User: The target is a protein-tyrosine-phosphatase from Panagrellus redivivus, possibly one domain of it: MYSYKLYVYGINGLAPITVVTRLTGCKGISPKELFILYFVSPICGSAFGNILMTSPKPAQKVTSLDDKSILLSGKTLRDQLVEMTDTMFNDRYMLIDVRKPHEYEGGHIKHAINIYQKDQTVKYLYERDCFNIRKFRIPIFYSETKTRALLMLQAVRKADRGRNMSRYAFLDYPEQYVLDGGYKEFYTSFNAERDLCEPNLYVPRQQG

The starting nanobody, numbered sequentially along its chain, is: EVQLVESGGGLVQAGGSLRLSCVASGITIKDDMMAWYRQPPGNERDWVATIDDDKPEYADSVKGRFTVSRDNAKNTLYLQMNSLEPEDTATYYCWDIDGDIWGQGTLVTVSS

Expert: Every structure and outcome here is a model prediction, not an experimental measurement.

User: How does a mutant with Asp98 to Leu and Gly99 to Tyr, in CDR3, rank against the starting baseline?

Expert: Below it in predicted binding. Neither design has a reliable pose, so contacts cannot say why.

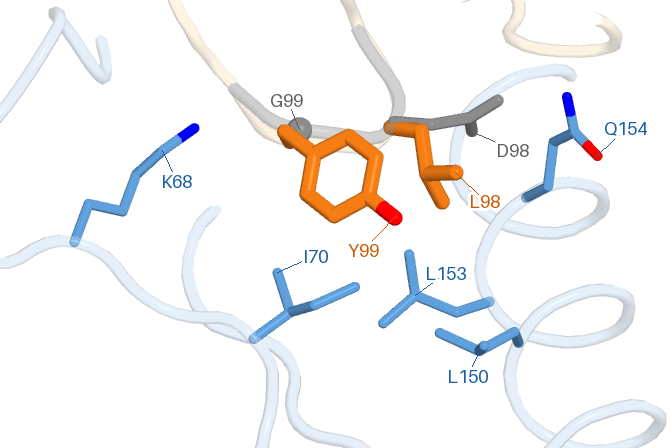
Asp98 to Leu and Gly99 to Tyr near target Leu150 and Gln154, with the old binder overlaid on the new pose (old side chains gray, new orange, target blue). Dashes in these pictures mark polar contacts in a single prediction; the text follows the consensus of the predictions, so the two can differ.

User: Would you keep Asp32 to Gln in CDR1 with Ile97 to Tyr in CDR3?

Expert: Drop the pair; predicted binding suffers. The pose stays uncertain, and this mutant cannot separate the two changes.

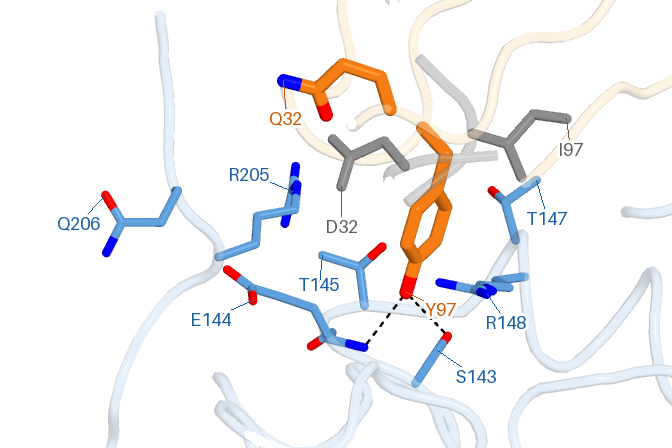
Asp32 to Gln and Ile97 to Tyr, with target Thr147, Arg148 and Arg205.

User: Does Ile97 to Thr with Asp98 to Tyr bind more or less tightly?

Expert: Less tightly, the model predicts. CDR3 gives up a hydrophobic side chain and a negative charge, but no dependable pose shows which matters.

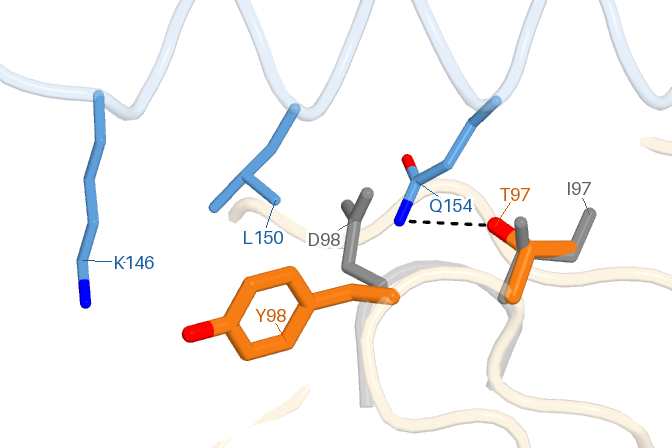
Ile97 to Thr and Asp98 to Tyr near target Lys146, Leu150 and Gln154, with the old binder overlaid on the new pose.

User: Where does Ile27 to Leu in CDR1 with Asp52 to Gly in CDR2 rank?

Expert: Below the baseline in computed binding. The first change reshapes a side chain and the second removes an acid, with no trustworthy contacts to judge either by.

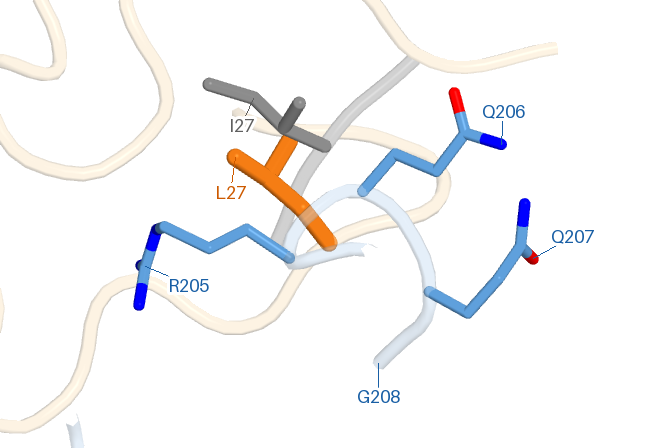
Ile27 to Leu beside target Arg205, Gln206 and Gln207.

User: Keep or drop Ile97 to Tyr alone?

Expert: Drop it; predicted binding weakens. This position seems to prefer isoleucine to the larger aromatic ring, though the unresolved pose leaves the reason open.

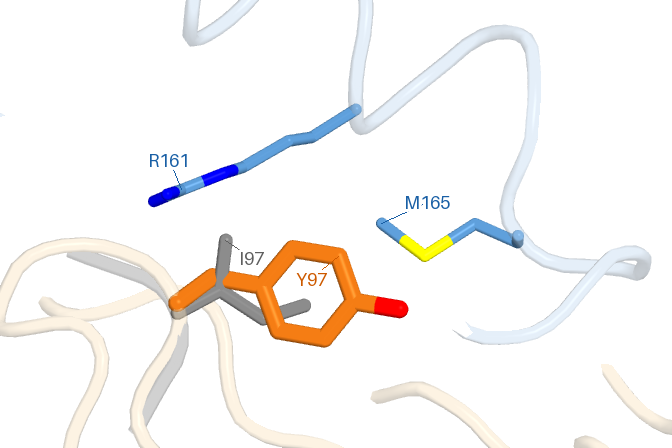
Ile97 to Tyr, with target Arg161 and Met165.

User: Is binding tighter or looser with Asp53 to Asn in CDR2?

Expert: Looser, by prediction. Asparagine keeps the shape and loses the charge, so the charge may matter, but neither pose is firm enough to identify a partner.

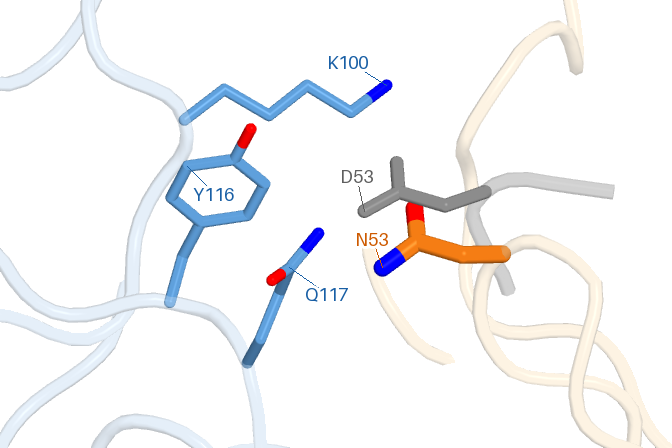
Asp53 to Asn, with target Lys100, Tyr116 and Gln117.

User: How does Asp52 to Tyr with Trp95 to Tyr in CDR3 compare?

Expert: It falls below the baseline in predicted binding. The model still cannot place the nanobody with confidence, so the drop is unexplained.

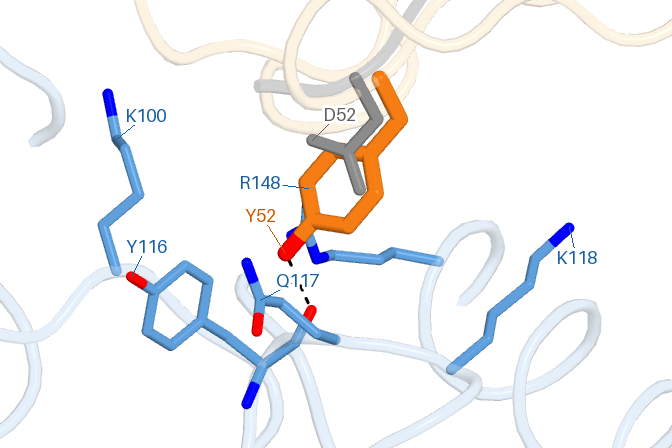
Asp52 to Tyr, with target Lys100, Lys118 and Arg148.

User: Would you keep Gly26 to Thr in CDR1?

Expert: Either way; predicted binding is about the same. The threonine makes no lasting contact with the target, and the starting design remains the baseline.

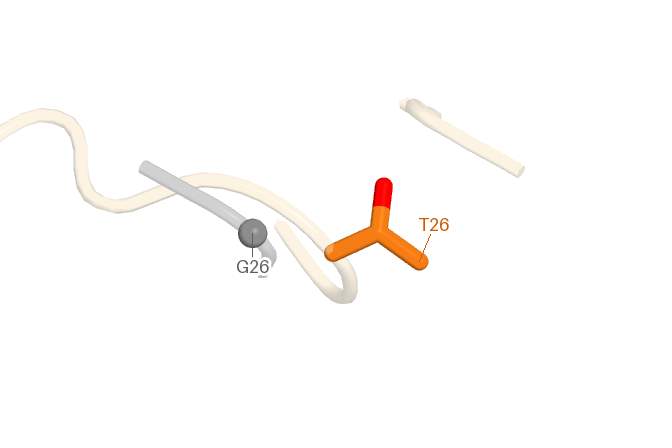
Gly26 to Thr, with no target residue close enough to draw.

User: Does Asp32 to Gln alone bind more or less tightly?

Expert: More tightly, the model predicts, and it becomes the baseline. A credible pose emerges, in which the amide of Gln32 hydrogen-bonds to Arg205 in a target loop. This suggests that Tyr97 was the liability when the two changes came together.

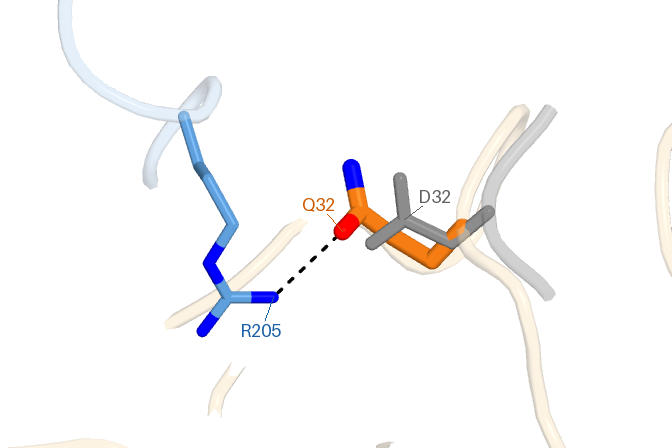
Asp32 to Gln, with target Arg205.

User: Where does Gly26 to Leu rank against this baseline?

Expert: Below it in predicted binding. Gly26 only grazes target Gln207 and Gly208, and with leucine the pose becomes uncertain. Such light contact hardly explains the loss, especially as threonine was tolerated in the starting design.

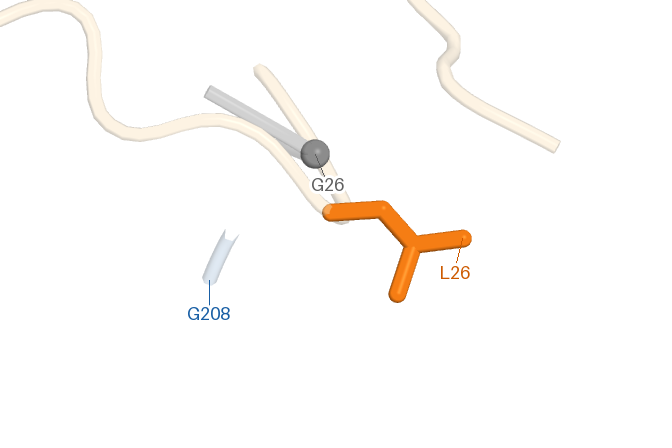
Gly26 to Leu, with target Gly208.

User: Keep or drop Asp98 to Gly with Gly99 to Pro?

Expert: Drop them; predicted binding suffers badly. In the baseline, Asp98 forms a salt bridge with Arg148 on a target helix and rests against target Arg205, which Gly99 just brushes. The mutant has no dependable pose. Losing the acid or stiffening the loop with proline could each be responsible.

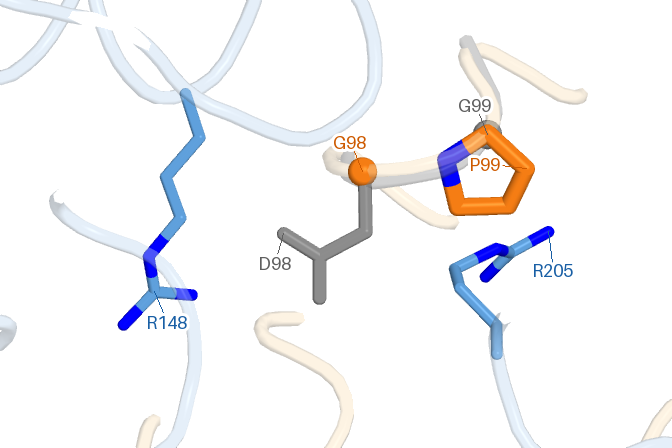
Asp98 to Gly and Gly99 to Pro, overlaid on the earlier pose with target Arg148 and Arg205.

User: Is Asp98 to Leu alone tighter or looser?

Expert: Far looser in the prediction, and the pose is again unreliable. Leucine branches like aspartate but cannot form the salt bridge with target Arg148. A site flanked by arginines apparently needs the negative charge, which fits every mutant so far that replaces Asp98.

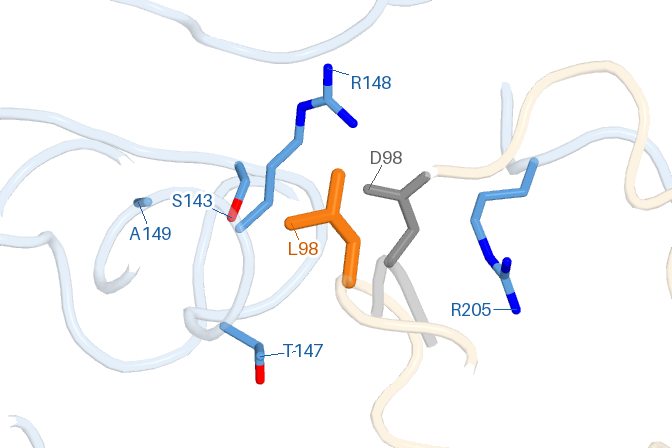
Asp98 to Leu, overlaid on the earlier pose with target Thr147, Arg148 and Arg205.

User: How does Ile27 to Pro with Gly99 to Phe rank?

Expert: Far below the baseline in computed binding. Ile27 lies against target Arg205, with Gly99 at that residue's edge, and the mutant cannot be placed confidently. Proline may distort CDR1, or phenylalanine may crowd the arginine; the pair does not distinguish these.

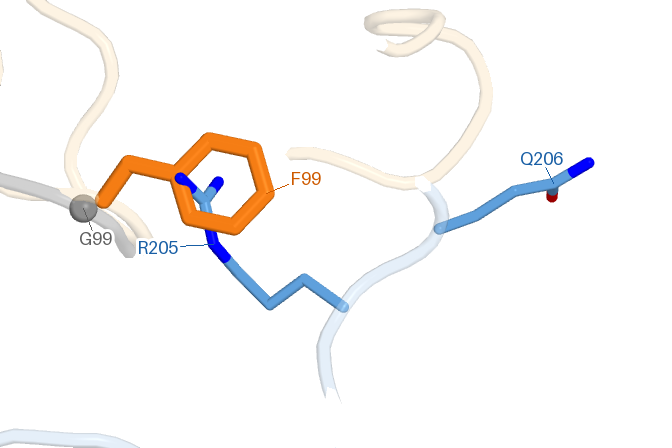
Gly99 to Phe, overlaid on the earlier pose with target Arg205 and Gln206.

User: Would you keep Met33 to Trp in CDR1 with Asp52 to Glu?

Expert: Keep them; predicted binding improves, making this the baseline. Met33 touches target Arg148, whereas the broad ring of Trp33 also reaches Lys118 and Leu151. Glu52 exchanges the aspartate's salt bridges to target Lys100 and Arg148 for one to Lys118, which the nanobody's Glu57 no longer pairs with. Wider packing on the target's helices plausibly helps, but neither change is tested alone.

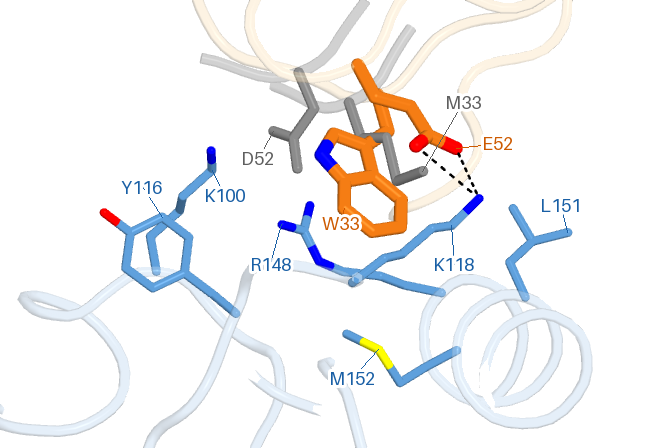
Met33 to Trp and Asp52 to Glu, with target Lys100, Lys118, Arg148 and Leu151.

User: Does Asp98 to Ser with Asp100 to His, also in CDR3, bind more or less tightly?

Expert: Much less tightly, by prediction. The baseline has Asp98 paired with target Arg148 and the nanobody's Asp100 against target Thr147, while the mutant has no settled pose. Losing the charge at 98 could suffice, so the effect of histidine is unknown.

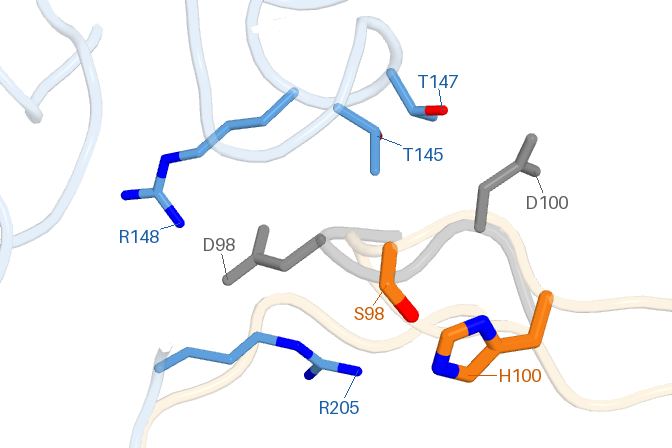
Asp98 to Ser and Asp100 to His, overlaid on the earlier pose with target Thr147, Arg148 and Arg205.

User: Where does Gly26 to Ser with Trp95 to Thr rank?

Expert: Below the baseline in predicted binding. Trp95 leans on target Thr147, a contact the small threonine does not hold, while Ser26 gains only a faint touch on target Gln207.

The pose also shifts. The nanobody's Ile27 packs against target Gln207, Thr28 makes a backbone hydrogen bond with it, and Gln32 bonds to the backbone of target Gln206. Meanwhile, Trp33 leaves target Lys118 and Leu151, and Glu52 loses its salt bridge. The new loop contacts seem not to repay those lost on the helices.

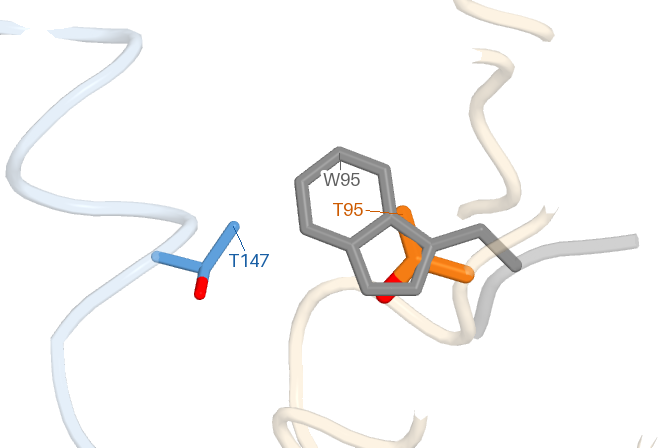
Trp95 to Thr, with target Thr147.

User: Keep or drop Gln32 to Asp with Asp54 to Glu in CDR2?

Expert: Keep them; predicted binding improves greatly, and this becomes the baseline. Gln32's hydrogen bond to target Arg205 gives way to salt bridges from Asp32 to both Lys100 and Arg205. Position 54 has no persistent target contact with either acid.

Elsewhere, Trp33 gains target Met152, and the backbone hydrogen bond to target Lys100 passes from the nanobody's Asp31 to Lys30. Asp53 gives up its salt bridge to that lysine and settles against target Gln117, while Asp98 stops packing on Arg205.

Asp32's bridges are a tempting explanation, but the change is not isolated. Glutamine did better here in the starting design, so the preference probably depends on other residues, such as Trp33, Glu52 or Glu54.

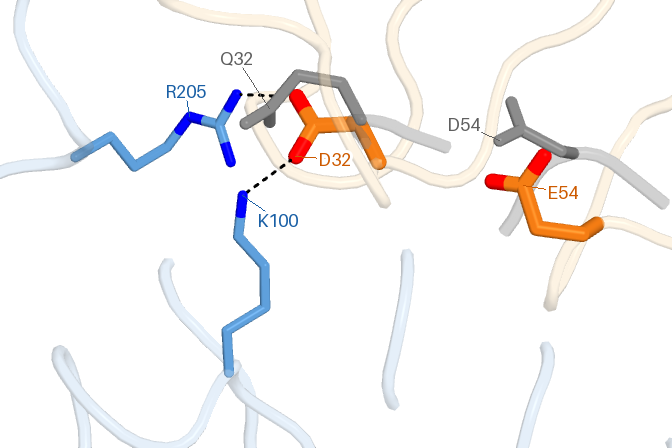
Gln32 to Asp and Asp54 to Glu, with target Lys100 and Arg205.

User: Which design is best overall?

Expert: That last mutant, which carries Met33 to Trp, Asp52 to Glu and Asp54 to Glu relative to the start. Its predicted binding is far better, and its modelled interface is moderately confident.

Its sequence is: EVQLVESGGGLVQAGGSLRLSCVASGITIKDDWMAWYRQPPGNERDWVATIEDEKPEYADSVKGRFTVSRDNAKNTLYLQMNSLEPEDTATYYCWDIDGDIWGQGTLVTVSS

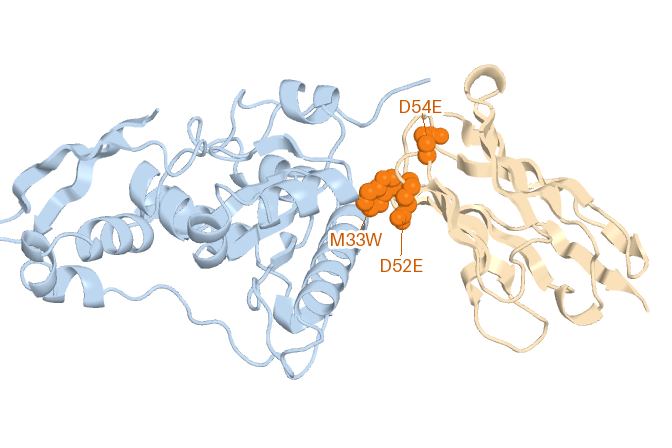
The final complex, with the target pale blue, the nanobody pale orange and side chains that differ from the start as orange spheres.

User: What does this target want from a binder?

Expert: The predictions favor acids facing its basic residues. Asp98 has the firmest support and bridges target Arg148 and Arg205. Asp32 pairs with target Lys100 and Arg205, Asp96 with Arg205, and Glu52 with Lys118. The nanobody's Lys55 supplies the opposite charge for target Asp119, while Asp53 and Asp100 hydrogen-bond to the target's Lys118 backbone and Thr147, respectively.

They also favor hydrophobic packing on the helices: a broad aromatic at 33 across target Lys118, Arg148, Leu151 and Met152, isoleucine at 97 against Thr147, Arg148 and Leu151, and tryptophan at 95 on Thr147.

They argue against neutral residues at 98, asparagine at 53, tyrosine at 97 and leucine at 26. Replacing Ile27, Trp95 or Gly99 also looks risky, though those changes appear only in pairs.